# Side-chain swaps in a nanobody against an XRE family regulator

The target is an XRE family transcriptional regulator from Eubacterium.

Target sequence: MFYYNIKESGKRIKELRKAKGLTQEKLSEKIGISCQGLKMIECGINGARIDTFVYLAEVLDTTIDYLVLGRSCMVIDDE

Starting nanobody, numbered sequentially along the chain: EVQLVESGGGLVQPGGSLRLSCTASGMSAIILTMGWYRQAPGNQRELAATIGLNGRLTYADSVKGRFTISRDKNTVYLQMNSLKPEDTAVYYCHLFVSREGEPLANYWGQGTQVTVSS

Modelled complex:
């Protein structure tokens, strides 16, 4: 079952940010929100707005589908 | 674990072309980034080309206009045209993946030698 799990989505954002070598301050600057706002999103305390997900997907070279739902058609051993 | 099978390397003359391929298998995972890195003798491994989950392409300046990365499902290709002696290196396939219940992980191929010699 796919749904917007705020904690899991925040974890995916955090992991991709770290893989890109970005600080929370730098990423928040690139996506146009406060550093505290990004911290709350990554920790799973607050959900992100749709426009925030658009910017996150662009900066992190990923899709909204992956960030929000943890799903993709780009899979290994697709059964 | 993810297994990577690389092919397509070899010896070519300057100006020649090669096409590298790399197929991923072994276990269920979401592919976040696919790419090719290269390492010349005495140098550090450096990025040649990557493709992100959203399809964004990234190329090293030294290969722009000559190399083309593409993908088809779990296979990534690198078309290398107008090859120069400076392109001589071991080319490594790279995957960055997400697996359920696991940290994000990098997987590397064993490497394929590309030699450009006059």
């Amino acid at each position: 079952m796919f749904y917007y799990n705020i904690k899991e989505s925040g974890k995916r954002i955090k992991e991709l940010r770290k893989a890109k070598g970005l600080t929370q301050e730098k990423l928040s600057e690139k996506i146009g929100i406060s550093c505290q706002g990004l911290k709350m999103i990554e920790c799973g305390i607050n959900g992100a707005r749709i426009d925030t997900f658009v910017y996150l997907a662009e900066v992190l070279d990923t899709t909204i589908d992956y960030l929000v739902l943890g799903r993709s058609c780009m899979v290994i051993d697709d059964e | 674990e993810v297994q990577l099978v690389e092919s397509g390397g070899g010896l070519v003359q300057p100006g020649g072309s090669l096409r590298l391929s790399c197929t991923a298998s072994g276990m269920s995972a979401i592919i976040l980034t696919m790419g090719w890195y290269r390492q010349a003798p005495g140098n550090q491994r450096e990025l040649a080309a990557t493709i992100g989950l959203n399809g964004r392409l990234t190329y090293a300046d030294s290969v722009k206009g000559r190399f083309t990365i593409s993908r088809d499902k779990n296979t990534v290709y690198l078309q290398m045209n107008s090859l120069k002696p400076e392109d001589t290196a071991v080319y490594y396939c790279h995957l960055f993946v997400s697996r359920e219940g696991e940290p994000l992980a990098n997987y590397w191929g064993q490497g394929t030698q590309v030699t450009v010699s006059s």

Nothing here was measured: both the structures and the effects on binding are computed predictions.

## Trial 1: N54→I

Predicted binding affinity following N54→I turns out far lower. In the starting design, N54 of CDR2 rests against target D61 and T62, but with isoleucine the nanobody cannot be placed reliably. A branched hydrocarbon probably suits these polar neighbours less well than an amide does. The starting design remains the reference, the best design so far.

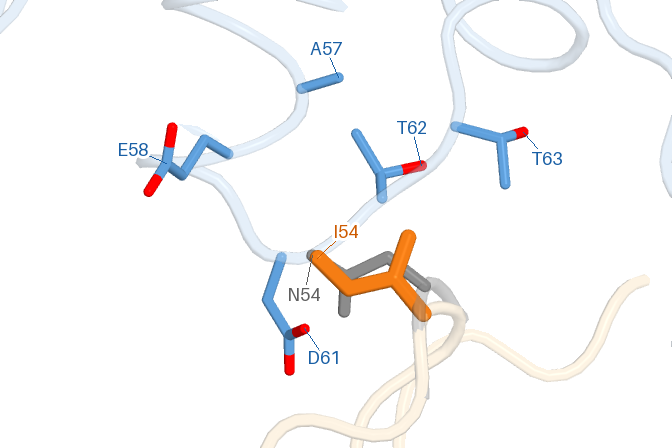
N54→I beside target D61 and T62, with the old side chain in gray, the new one in orange and target residues in blue. In every panel, a dashed line is a polar contact in that particular model; only those that persist from model to model count as bonds in the text.

## Trial 2: S28→Y

For S28→Y, the computed verdict is a gain. Serine at this CDR1 position only grazes target I76 and D77, whereas tyrosine lies against target V75 and D78. Its broad ring plausibly covers surface that serine cannot reach. This variant becomes the reference.

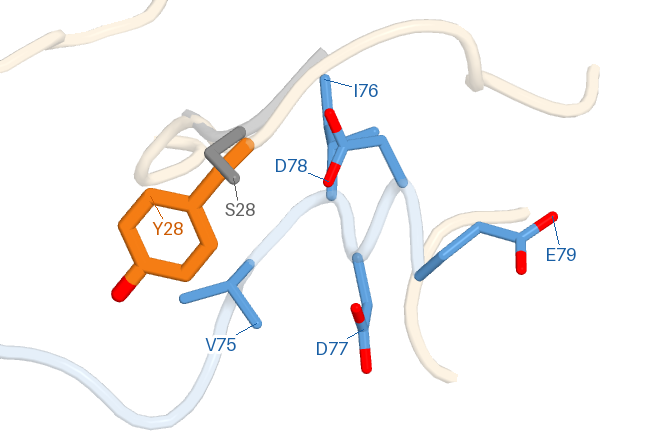
S28→Y beside the target stretch from V75 to E79.

## Trial 3: M27→Q/I31→E/L104→R

Predicted binding with M27→Q/I31→E/L104→R worsens sharply, and no dependable pose emerges. In the reference, CDR1 residue M27 hardly meets the target, while CDR3 residue L104 leans on target E15. Binder I31 forms a backbone hydrogen bond with target M74 and nestles against M74, V75 and I76. A charge on that hydrophobic stretch could be costly, but the three swaps are not tested separately. None is kept.

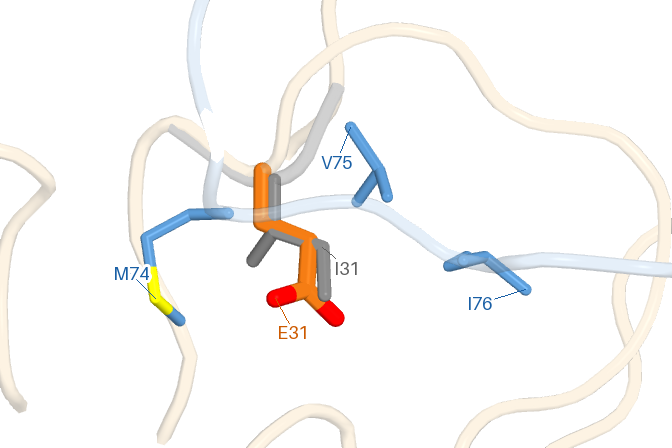
I31→E near target M74, V75 and I76, with the variant laid onto the reference pose.

## Trial 4: G26→T

Modelled affinity following G26→T turns out far lower. G26 in CDR1 only brushes target I76, yet the variant has no reliable placement. So light a contact does not explain the loss, though the loop may need a backbone shape that glycine adopts easily. G26 stays.

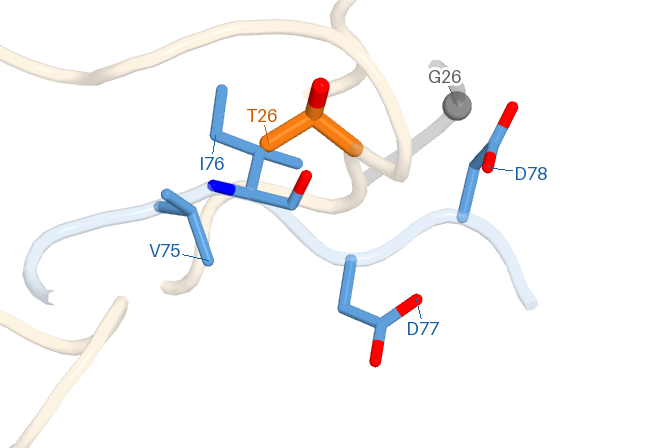
G26→T near target V75 to D78, with the variant superimposed on the reference pose.

## Trial 5: L53→F

The predicted verdict on L53→F is a large loss. L53 in CDR2 bonds to the backbone of target D61 through its own backbone and sits among target T62, T63, Y66, S72 and M74. Phenylalanine leaves the binding mode uncertain, perhaps because its rigid ring is too bulky for this enclosed site. The reference is unchanged.

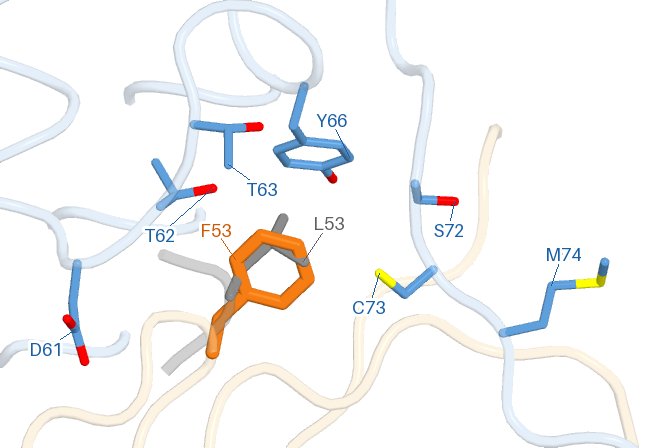
L53→F among target D61, T62, T63, Y66, S72 and M74.

## Trial 6: Y28→G/L32→I/G52→A

Computed binding with Y28→G/L32→I/G52→A worsens greatly. In CDR1, position 28 trades its contacts with target V75 and D78 for a backbone hydrogen bond to I76, while position 32 still meets target Y66. In CDR2, A52 presses on target D61, which glycine only skimmed.

Elsewhere, binder I30 leaves target R71, binder I31 leaves target V75, and binder L53 loses its backbone bond to target D61. The disturbance spans both loops and cannot be assigned to one swap. All three are dropped.

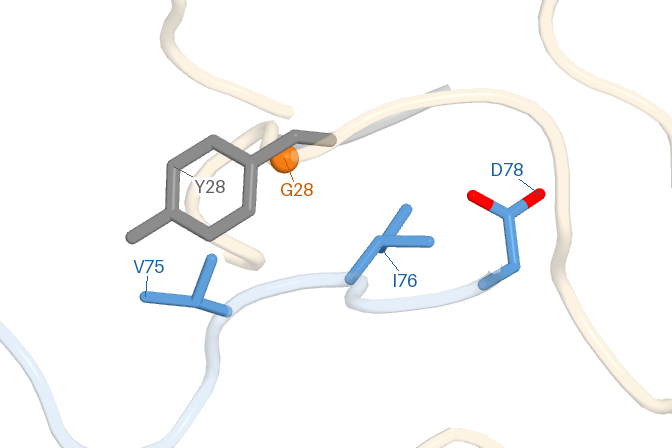
Y28→G beside target V75, I76 and D78.

## Trial 7: F96→L

Predicted affinity following F96→L turns out higher. F96 in CDR3 rests on target A19, whereas leucine makes only glancing contact with target L16 and A19. However, binder L104 now reaches target L16, which suggests that removing the ring lets the loop settle against this helix. The variant becomes the reference, carrying Y28 and L96.

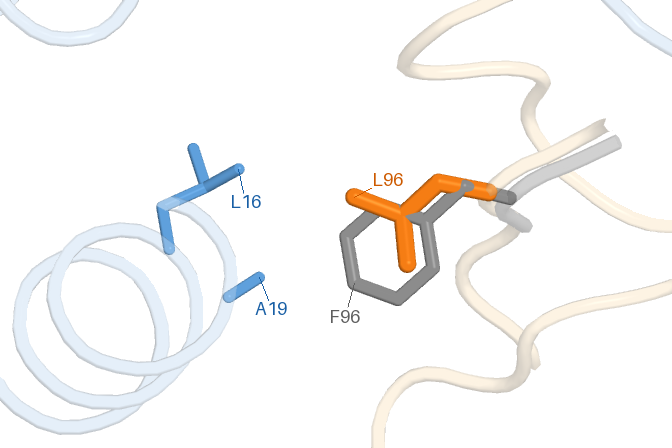
F96→L facing target L16 and A19.

## Trial 8: G26→D

For G26→D, the modelled verdict is a large loss. Glycine lightly touches target I76 and D78, but aspartate finds no lasting partner. Framework residues V2 and A24 also lose target I76, and binder Y28 loses target V75. Repulsion from the acidic end of the target may contribute, but neutral threonine also fares badly, so a need for glycine better fits both trials. The swap is discarded.

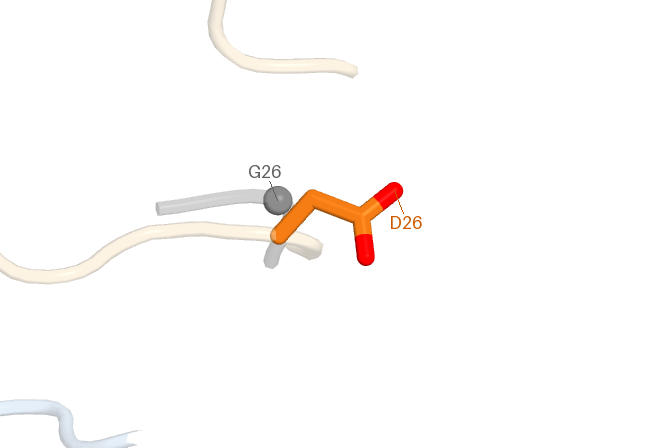
G26→D, with no target residue near enough to be drawn.

## Trial 9: I30→H

Predicted binding with I30→H worsens markedly. I30 in CDR1 lies against target Y66 and R71. Histidine instead meets target S72 and V75 and hydrogen-bonds to the S72 backbone. Binder I31 also gains a backbone hydrogen bond to target S72, and binder M34 reaches target M74. These additions apparently cannot replace a hydrophobic side chain against the target's Y66 ring and R71, and I30 stays.

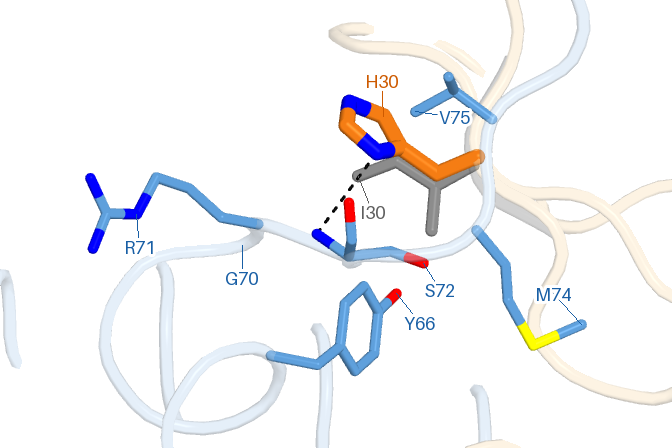
I30→H among target Y66, R71, S72 and V75.

## Trial 10: Y28→G

Computed affinity following Y28→G, now made alone, turns out lower. Glycine again forms a backbone hydrogen bond with target I76 but gives up target V75. Binder I30 gains target S72, while binder I31 no longer lies against target M74 and V75. Since tyrosine outperforms both serine and glycine, its bulk probably helps seat CDR1 along this stretch. The reference keeps Y28.

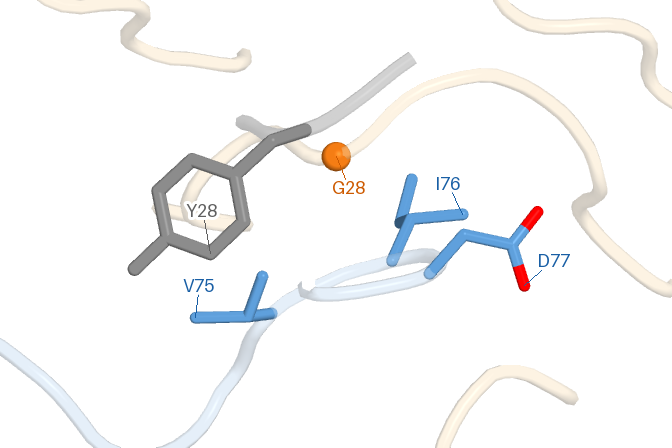
Y28→G beside target V75, I76 and D77.

## Trial 11: Y28→R/I31→L/S98→R

The predicted verdict on Y28→R/I31→L/S98→R is a heavy loss. Binder R28 still covers target V75. Binder L31 keeps the backbone bond to target M74 and the contact with I76, but loses isoleucine's close fit to M74 and V75. In CDR3, R98 stays against target Y66 but exchanges serine's hydrogen bond to it for a salt bridge with target E15.

Binder I30 also gains target S72, and binder N54 bonds to the backbone of target T62. The new interactions seem not to offset the losses, although no single swap can be blamed. The reference stands.

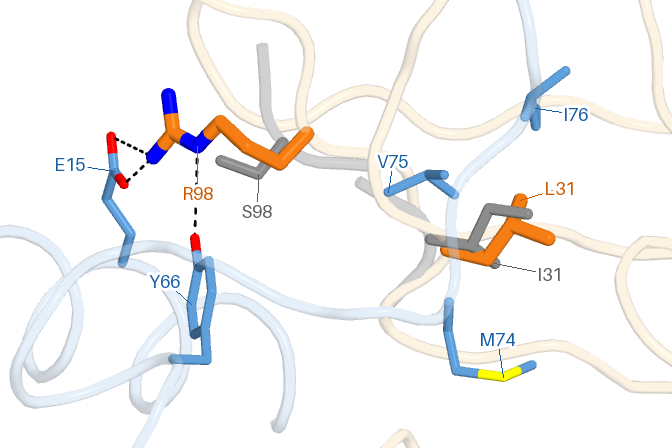
I31→L and S98→R with target E15, Y66, M74, V75 and I76.

## Trial 12: L32→Y

Modelled binding with L32→Y worsens severely. L32 in CDR1 touches both L16 and Y66 on the target's helices, and with tyrosine no convincing complex is found. The larger, more polar side chain probably fits poorly between them. L32 is retained.

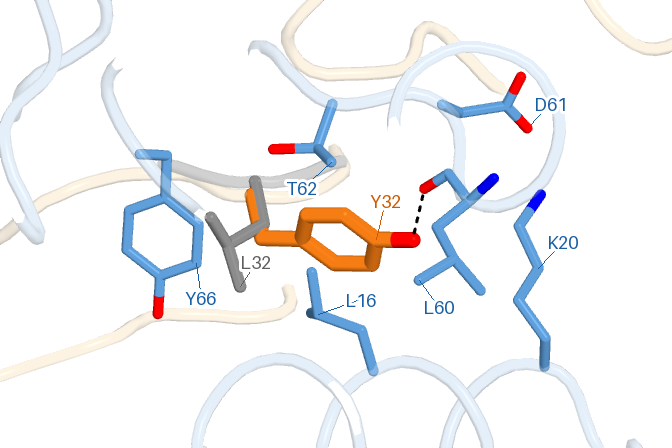
L32→Y among target L16, K20, T62 and Y66.

## Trial 13: T33→E/L53→N/E102→A

Predicted affinity following T33→E/L53→N/E102→A turns out higher. T33 in CDR1 has no stable partner, whereas glutamate forms a salt bridge with target K20. In CDR2, N53 keeps the backbone bond to target D61 and the contact with T62. It gives up leucine's contacts with target Y66 and M74 but hydrogen-bonds to T62, T63 and S72, hydroxyl-bearing residues that suit an amide. In CDR3, alanine removes a faint contact between binder E102 and the like-charged target E15.

Binder G26 and N54 also gain hydrogen bonds to target D78 and T62, respectively. Binder I30 reaches target S72, while binder R56 sits less closely against target D61. Each swap could plausibly help, but their shares are unknown. All three enter the reference.

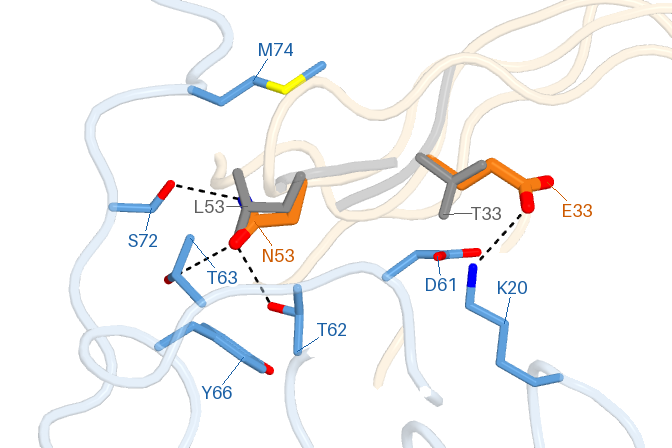
L53→N and T33→E with target K20, D61, T62, T63 and S72.

## Trial 14: A29→L

For A29→L, the computed verdict is a large loss. This CDR1 position keeps its backbone bond to target I76, and leucine adds side-chain contact there. Binder Y28 also gains a backbone bond to I76, and binder N53 meets target M74. However, framework V2 and A24 lose target I76, binder Y28 loses target V75, and binder E33 approaches the like-charged target D61. Leucine seems to displace the residues that already cradle I76, so A29 stays.

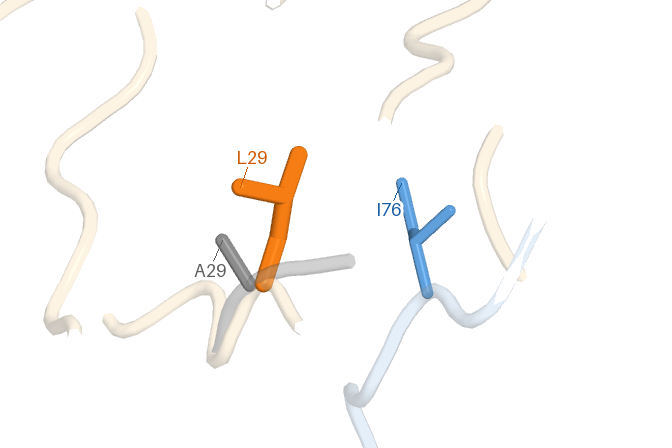
A29→L beside target I76.

## Trial 15: S98→V

Predicted binding with S98→V worsens. Valine maintains this CDR3 contact with target Y66 but lacks a hydroxyl to hydrogen-bond with it. Binder N53 also loses its bond to target T63. A small polar group appears more useful here than extra hydrophobic surface, and the reference keeps serine.

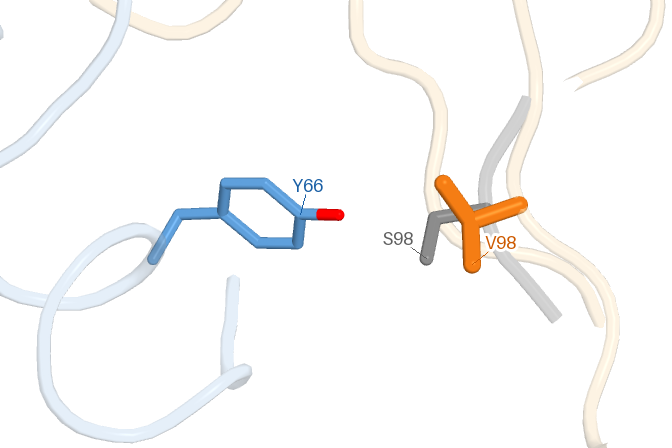
S98→V beside target Y66.

## Trial 16: N53→I

Modelled affinity following N53→I turns out far lower. Isoleucine touches target T62, S72 and M74 but loses all of asparagine's hydrogen bonds, including the backbone bond to target D61 that leucine also makes. Binder R56 settles against target D61, while framework N74 loses target I76. Both the missing amide and branching close to the backbone may be responsible. The swap is not kept.

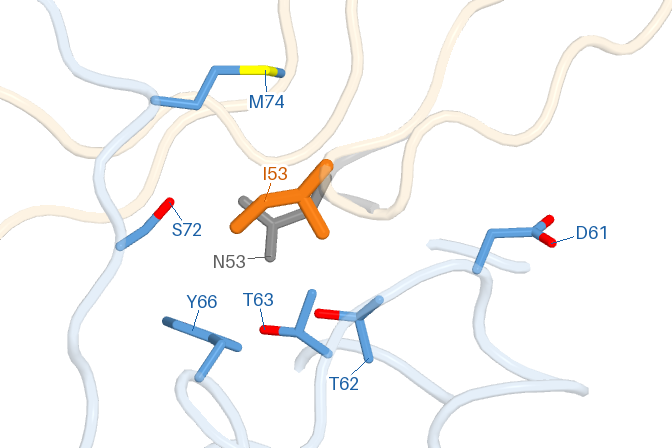
N53→I among target D61, T62, T63, S72 and M74.

## Trial 17: N53→T

The predicted verdict on N53→T is a large loss. Threonine preserves the backbone bond to target D61 and the contact with T62, but not the hydrogen bonds to T62, T63 and S72. Binder L32 also loses target L16, and binder N74 loses target I76. Polarity alone seems insufficient without the reach and geometry of the amide. N53 stays.

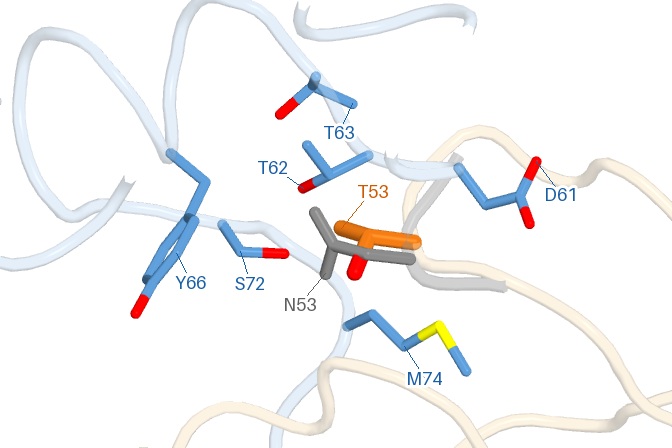
N53→T among target D61, T62, T63 and S72.

## Trial 18: L32→A

Computed binding with L32→A worsens drastically, leaving no trustworthy pose. Alanine is probably too short to span target L16 and Y66 as leucine does. Together with the tyrosine result, this suggests a site that needs a medium-sized hydrophobic side chain. The reference is unchanged.

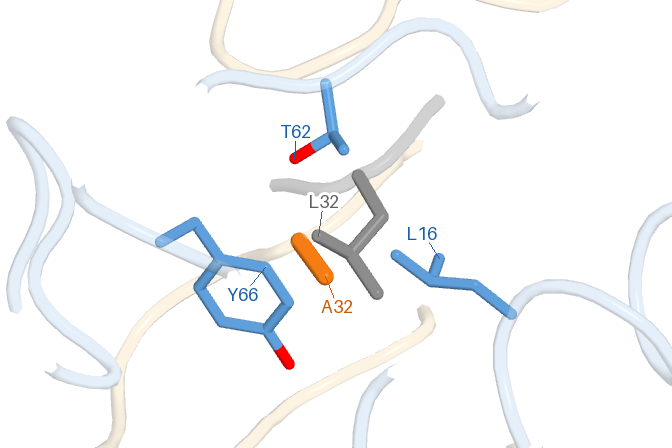
L32→A near target L16, T62 and Y66.

## The resulting design

The best design overall comes from trial 13 and carries S28→Y/T33→E/L53→N/F96→L/E102→A. It is predicted to bind far better than the starting nanobody, with a confidently modelled interface.

Final sequence: EVQLVESGGGLVQPGGSLRLSCTASGMYAIILEMGWYRQAPGNQRELAATIGNNGRLTYADSVKGRFTISRDKNTVYLQMNSLKPEDTAVYYCHLLVSREGAPLANYWGQGTQVTVSS

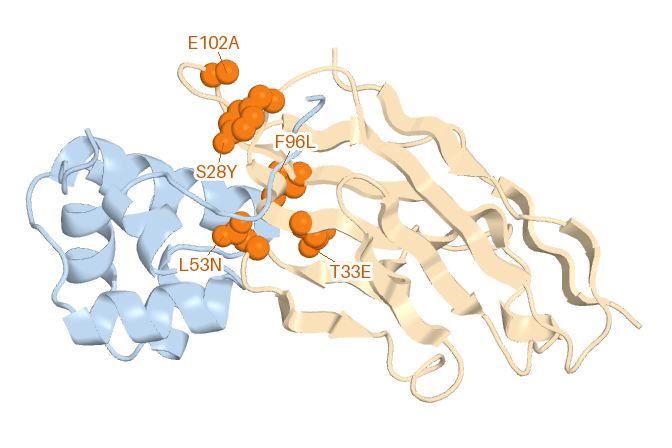
The whole final complex, with the target in pale blue, the binder in pale orange and the side chains that differ from the start as orange spheres.

## What this target wants from a binder

The predictions favor a CDR1 that runs along target M74 to D78, held by backbone hydrogen bonds from binder G26, A29 and I31. They prefer glycine at 26, tyrosine over small residues at 28, and a small side chain at 29 that leaves target I76 accessible to framework V2 and A24. Binder I31 supplies hydrophobic contact, although it is never varied alone.

Against the target's helices, the favored binder residues are aliphatic and moderate in size: I30 on target Y66, L32 between target L16 and Y66, and L96 near target A19, with L104 alongside. The hydroxyl of binder S98 adds a hydrogen bond to target Y66.

Around target D61 to T63, the predictions favor asparagines at binder positions 53 and 54. The best design also pairs binder E33 with target K20 and binder R56 with target E58 and D61, though neither pairing is tested in isolation.

The predictions argue against replacing binder G26, enlarging A29, putting histidine at 30, making L32 much larger or smaller, using phenylalanine, isoleucine or threonine at 53, and making 54 or 98 hydrophobic. In these models, a new contact seldom pays when it unseats the existing ones around target Y66 and M74 to I76.